# Editing a minibinder against a TlpA family protein disulfide reductase

The target is a TlpA family protein disulfide reductase from an Actinomycetota bacterium.

Target sequence: MKRSMVLLLLLTSCSFDTSTRESISAYAPCGSIQTTGAAADGVMLQCLDGDGDLAIEAIEGPALISVWASWCSNCEKQRPYLIRAFDESRDRFQIIGVDVEEKSKEVGHKHALARGMAYPQLFDPDGRSSKVFGPGVPITQFIDENQKLVFQQIGAFSSYDDLVEKIYKYLGVEIS

Starting binder: MKFSIDFRKPKKPYDYPYYGEVEVEYDEKTGEITAYGKDFTEKELEEIKKFLREFAEEKVELEIER

Here is the predicted structure of the unmutated complex.
Amino acid sequence: MKRSMVLLLLLTSCSFDTSTRESISAYAPCGSIQTTGAAADGVMLQCLDGDGDLAIEAIEGPALISVWASWCSNCEKQRPYLIRAFDESRDRFQIIGVDVEEKSKEVGHKHALARGMAYPQLFDPDGRSSKVFGPGVPITQFIDENQKLVFQQIGAFSSYDDLVEKIYKYLGVEIS
Amino acid sequence: MKFSIDFRKPKKPYDYPYYGEVEVEYDEKTGEITAYGKDFTEKELEEIKKFLREFAEEKVELEIER
Repeated sequence: MKRSMVLLLLLTSCSFDTSTRESISAYAPCGSIQTTGAAADGVMLQCLDGDGDLAIEAIEGPALISVWASWCSNCEKQRPYLIRAFDESRDRFQIIGVDVEEKSKEVGHKHALARGMAYPQLFDPDGRSSKVFGPGVPITQFIDENQKLVFQQIGAFSSYDDLVEKIYKYLGVEIS
Repeated sequence: MKFSIDFRKPKKPYDYPYYGEVEVEYDEKTGEITAYGKDFTEKELEEIKKFLREFAEEKVELEIER
């Protein structure tokens, strides 16, 4: 009974952790993003964690490209799903965040750490990525192993199961 | 099809930063897009619909059929 009450306290702790999200000290480095190596003429975005950069078009599929902003409430709704999908991916596909429309790079960087966004992050300094993704957030692009955009989610995923089903349908990867 | 997306509004001299949710309905039969956002002007909503029609309607809806 007392150990079961401790489990109930963990549910309460989980509720607090879910509402505030566990912070992290670092997300996956920008250099860990797998690329095709042929990206000279793409839309160049900065690494959110440092001085590097990367063309959006160089990202190797299978991948999810998740466009977000720190001020975006619909981005917060789906964030637990993306974090879990990243944990379950086990390198079978990539998840890359693209931080847009921030007051500064530092705002986005701190937000990603504060929200436990452990997947690698790019930063759009001036809105240049909108010609690839469109305006507004969240937007998630699904890139297959042939580097083709096979699906674009506009707005938040309705559930983790919704995300899992689309990863299977469009990328052929089964996750839990 | 119905979805919600967040947009940053243009800054005003005394207003920082301002953003809001836009609810979008896409009629799959006609291709018509309607948009509603509490804090958006009709002109701002028309600009959003124009972009969605030009970009997402052509690329996303056609490419999800395999």

Every structure and every change in binding here comes from a computed prediction, not a measurement.

## F3L+F7V

Suppose someone swaps in F3L+F7V. Is that an upgrade for binding? No, a predicted downgrade. On the binder's first strand, Phe3 rests against target Ile154, and Phe7 against target Pro135 and Gly136. With both rings replaced by smaller side chains, the mutant has no reliable placement, perhaps because it covers less surface. The starting design remains the incumbent, the best so far.

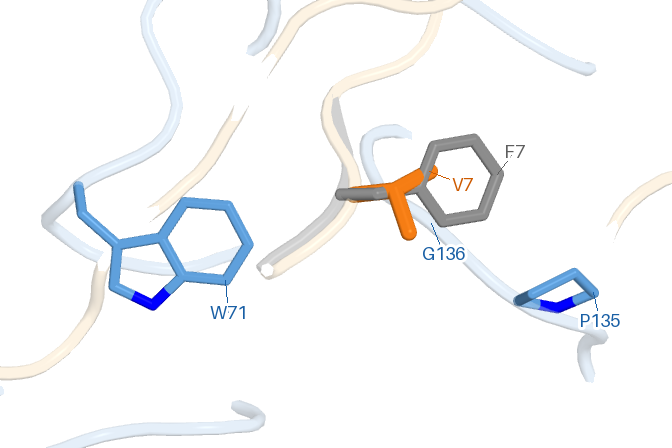
F7V near target Trp71, Pro135 and Gly136, with the old side chain gray, the new one orange and target residues blue. Only one of the repeated predictions is pictured each time, with dashes for its possible hydrogen bonds; the description keeps to bonds found in a majority of the models.

## F3L

In which direction does F3L alone push binding? Downward, in the prediction, and again the bound arrangement is uncertain. Leucine is still hydrophobic, so target Ile154 seems to prefer the broad face of a ring.

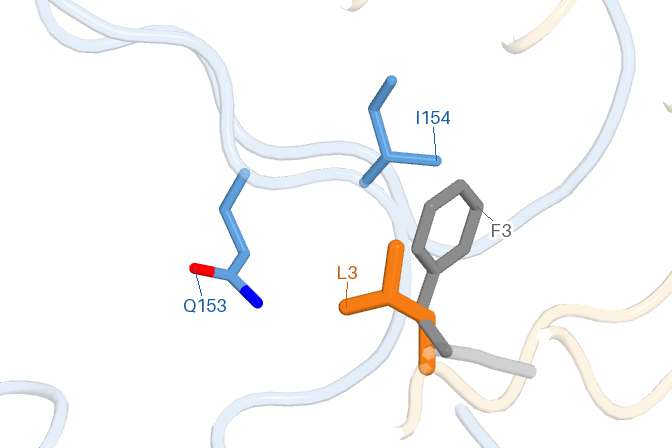
F3L beside target Gln153 and Ile154.

## F7Y+R8I

Relative to the incumbent, would F7Y+R8I be expected to raise or lower binding? Lower it, most likely. Binder Arg8 lies against target Trp71 and Glu101 and hydrogen-bonds to the latter's backbone, which an isoleucine side chain cannot do. Tyrosine adds a hydroxyl to the ring beside target Pro135. No convincing complex emerges, and either edit could be responsible.

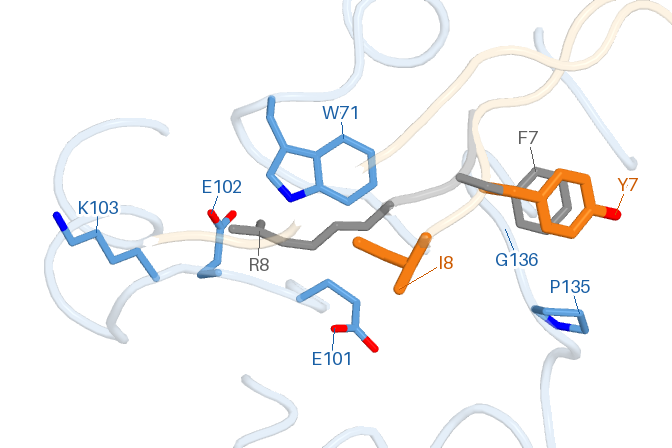
F7Y+R8I with target Trp71, Glu101, Pro135 and Gly136.

## D6L+E21W

What happens to binding with D6L+E21W? It is predicted to decrease. Binder Asp6 hydrogen-bonds to the side chains and backbone of target Ser73 and Asn74, while binder Glu21, on the second strand, also bonds to that asparagine. Two hydrophobic replacements probably undo this polar network, though the mutant's placement is too uncertain to show it.

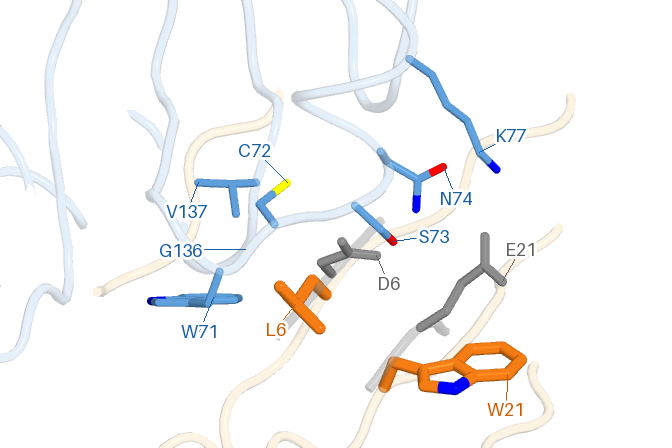
D6L+E21W, laid onto the earlier design's pose, near target Ser73, Asn74 and Lys77.

## E25D+F51E

Would E25D+F51E be an upgrade? Yes, a predicted upgrade, and both edits enter the incumbent. In the binder's helix, Phe51 touches target Gly134 and Pro135, whereas Glu51 keeps only the proline. Binder position 25, on the second strand, has no lasting contact either way. The pose shifts: binder Ser4 gains a hydrogen bond to target Asn74, and binder Phe55 reaches target Pro135. This reseating may explain the gain, but neither edit can take sole credit.

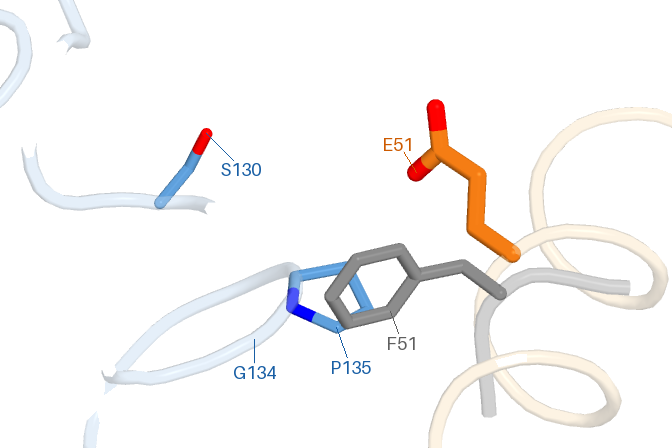
F51E near target Ser130, Gly134 and Pro135.

## D6P+E61L

Which way does D6P+E61L move binding? Steeply downward, as modelled, leaving no dependable pose. Binder Glu61, in the helix, has no steady partner on the target, so suspicion falls on position 6. Binder Asp6 pairs backbone to backbone with target Val137 besides bonding to target Ser73 and Asn74. Proline lacks both the carboxylate and the backbone NH, and it fits strands poorly.

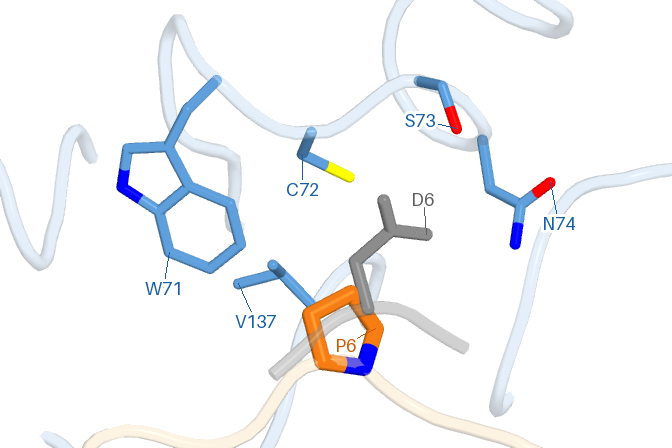
D6P among target Cys72, Ser73, Asn74 and Val137.

## F55K+E63D

Should we expect F55K+E63D to raise or lower binding? Lower it, most likely. Binder Phe55 lies across target Phe133, Gly134, Pro135 and Gln152. Lysine keeps the first two and hydrogen-bonds to the backbone of target Val132, while binder position 63 only grazes the target before and after. Elsewhere, binder Ser4 and Arg8 lose their hydrogen bonds to target Asn74 and Glu101, suggesting that the ring helps seat the whole binder.

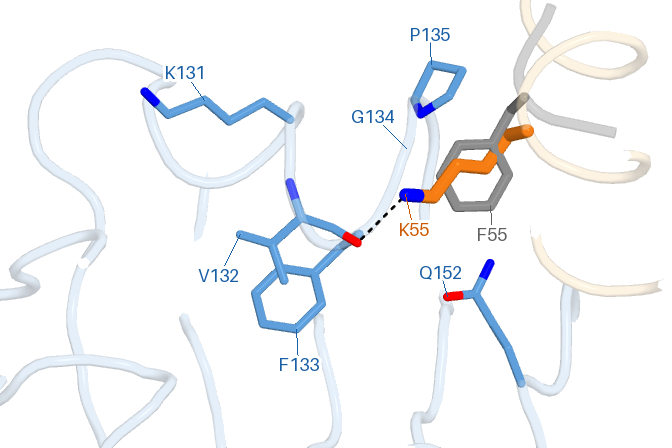
F55K alongside target Val132, Phe133, Gly134 and Pro135.

## I5R

Introduce I5R, and what happens? Predicted binding drops sharply. Binder Ile5, on the first strand, nestles against target Val137 and Ile154, and the mutant cannot be placed with confidence. Arginine is probably too long for this space, and its charge would be costly to bury.

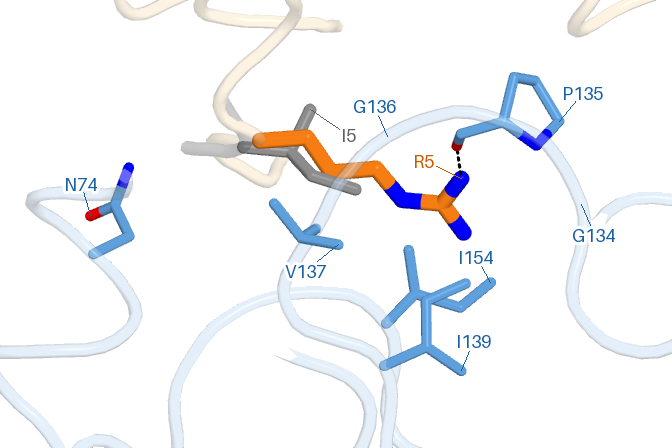
I5R near target Gly136, Val137, Ile139 and Ile154.

## E63T

Suppose we swap in E63T. Is that an upgrade? No, the prediction is more of a wash, and the edit is not kept. Near the end of the binder's helix, Glu63 skims target Phe151 and Tyr170, and threonine just brushes target Leu149. Such marginal contacts seem to contribute little.

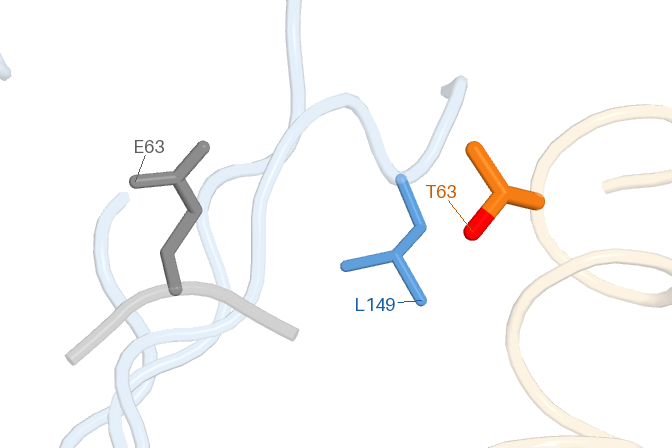
E63T by target Leu149, with the old binder laid onto the new pose.

## D6H+E65K

In which direction does D6H+E65K push binding? Far downward, by the prediction, with no trustworthy pose. Binder Glu65, at the helix's end, has no regular target contact. The likelier cause is histidine, whose bulkier, mostly neutral ring is a poor substitute for aspartate against target Ser73 and Asn74.

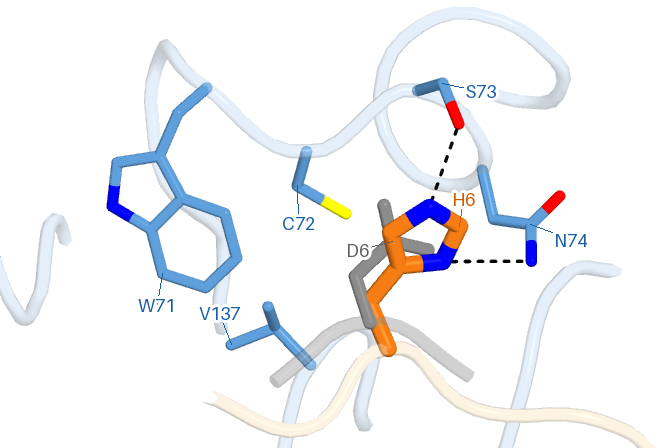
D6H with target Trp71, Ser73, Asn74 and Val137.

## D6I

Would D6I alone be expected to raise or lower binding? Lower it greatly, and the complex again becomes uncertain. This mutant isolates binder position 6. Target Ser73 and Asn74 sit at the start of a helix, where exposed backbone NH groups typically welcome a small, negatively charged acceptor. Isoleucine's side chain offers them no hydrogen bond.

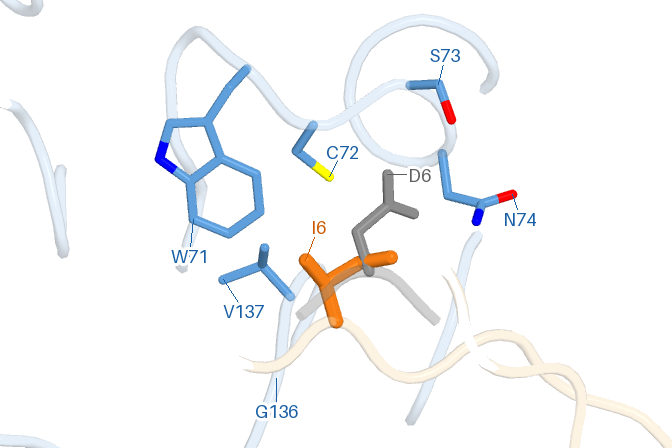
D6I, laid onto the earlier design's pose, beside target Ser73, Asn74 and Val137.

## I5Q

What does I5Q do to binding? Predicted binding increases, and this mutant becomes the incumbent. Binder Gln5 retains isoleucine's contacts with target Val137 and Ile154, adds Gly136, and hydrogen-bonds to the target backbone at Pro135, Gly136 and Pro138. Binder Asp6 also settles against target Ser73. Neutral and shorter than arginine, glutamine apparently fits the space while satisfying backbone groups that isoleucine cannot.

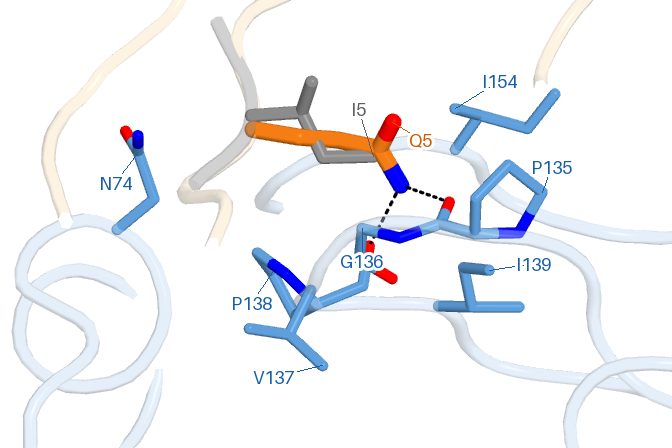
I5Q among target Pro135, Gly136, Val137, Pro138 and Ile154.

## S4R+L52P

Is S4R+L52P an upgrade? No, a large predicted downgrade. Binder Ser4 hydrogen-bonds to target Asn74, whereas arginine only grazes that residue and target Gly155. Binder Leu52 leans on target Pro135, which its replacement hardly reaches, and proline may also distort the binder's helix. Binder Asp6 shifts its packing from target Ser73 to Asn74. Both edits are plausible causes.

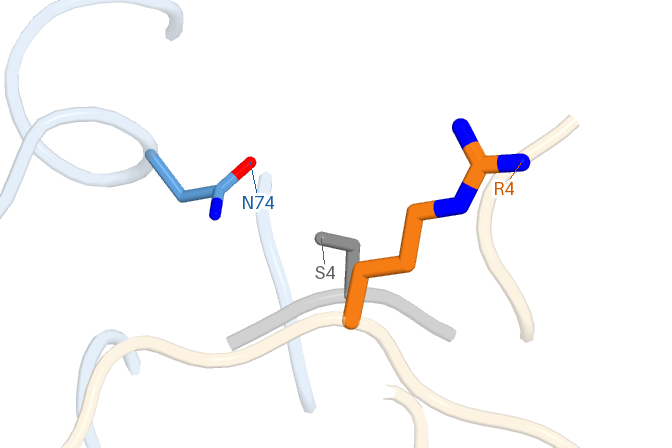
S4R next to target Asn74.

## S4E+R53K

Where does S4E+R53K send binding? Downward, as computed. Binder Glu4 touches target Asn74 and forms a salt bridge with target Lys77, but serine's hydrogen bond is gone. Binder Glu21 switches its bond from target Asn74 to Ser73, and binder Asp6 loses its packing against that serine. Binder position 53, in the helix, makes no steady contact in either form. A new salt bridge, it seems, need not repay a rearranged network.

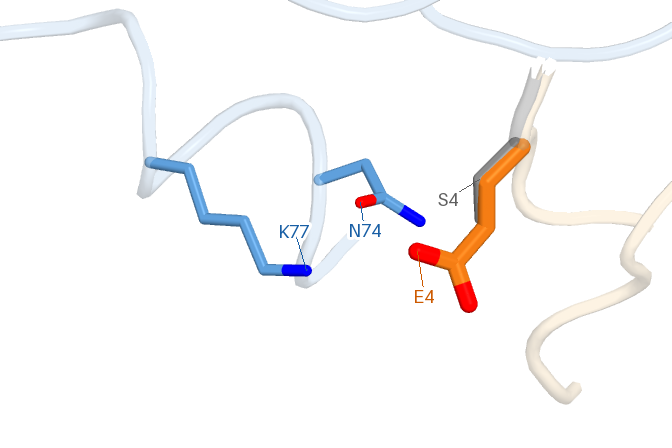
S4E with target Asn74 and Lys77.

## Y19L

Against the incumbent, is Y19L expected to raise or lower binding? Lower it, and by a lot. On the binder's second strand, both tyrosine and leucine touch target Trp71. Binder Ser4 loses its hydrogen bond to target Asn74, while binder Asp6 gains contact there. These changes hardly explain so large a fall, though an aromatic ring may support the tryptophan better.

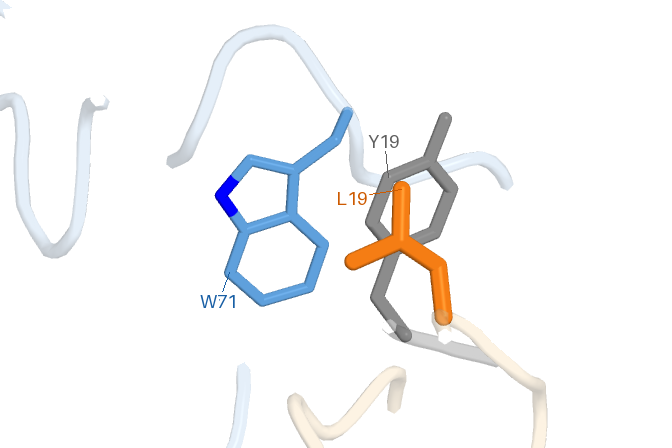
Y19L against target Trp71.

## E51K

Now bring in E51K. What happens to binding? It is predicted to stay put, so the incumbent keeps Glu51. Both side chains rest on target Pro135, presumably through their carbon stems. The sign of the charge seems unimportant here, which argues against negative charge at this position explaining the earlier gain.

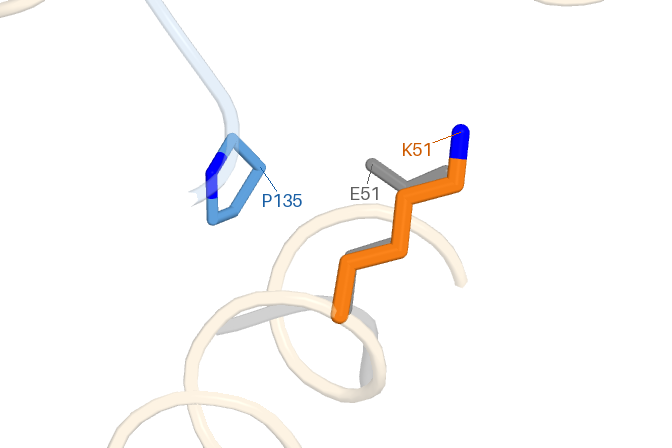
E51K beside target Pro135.

## Y14I

Suppose someone swaps in Y14I. Would that be an upgrade? Yes, a predicted upgrade, and the edit is kept. In the binder's loop, Tyr14 has no lasting target contact, but isoleucine lies against target Glu101, Glu102 and Lys103. Even charged residues offer nonpolar carbon atoms, which may suit a compact, branched side chain. Binder Glu21 also moves its hydrogen bond from target Asn74 to Ser73.

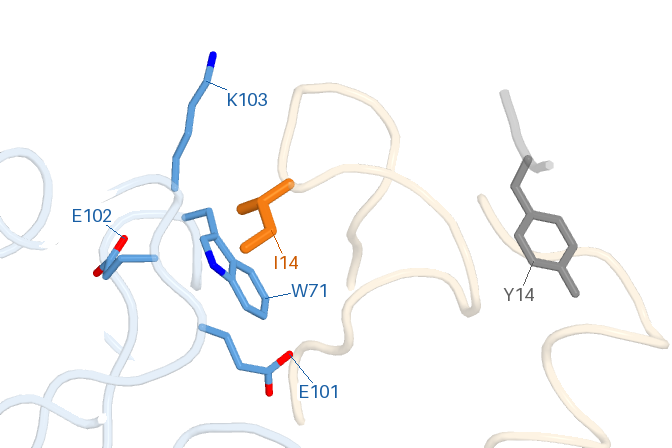
Y14I near target Glu101, Glu102 and Lys103, with the old binder laid onto the new pose.

## What does this target want from a binder?

The best design carries I5Q+Y14I+E25D+F51E. Its predicted binding is far better than the starting design's, and its interface is modelled with confidence.

Final binder: MKFSQDFRKPKKPIDYPYYGEVEVDYDEKTGEITAYGKDFTEKELEEIKKELREFAEEKVELEIER

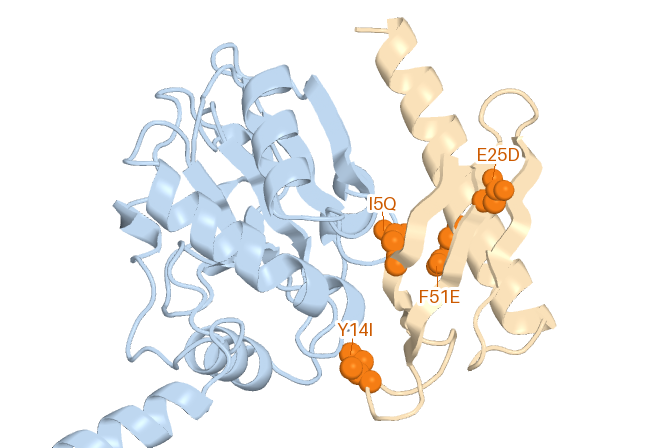
The whole final complex, with the target pale blue, the binder pale orange and side chains that differ from the start as orange spheres.

The predictions favor a binder whose first strand carries precisely placed polar groups. Asp6 bonds to target Ser73 and Asn74 and pairs with the backbone of target Val137. Gln5 offers a neutral amide to the target loop from Pro135 to Pro138, and little Ser4 bonds to target Asn74.

Around these, they favor aromatic rings: binder Phe3 on target Ile154, Tyr19 on target Trp71 and, less certainly, Phe7 and Phe55 around target Pro135. Binder Arg8 and Leu52 look worth keeping, though neither is tested alone. In the binder's loop, a compact hydrophobic residue at position 14 suits target Glu101 to Lys103. Binder position 51 accepts a long side chain of either charge, and position 63 seems to matter little.

The predictions argue against replacing binder Asp6, putting a long charged residue at position 5, or trading the rings at positions 3 and 19 for leucine. On the weaker evidence of paired edits, they also discourage larger charged residues at position 4 and proline in the contacting helix.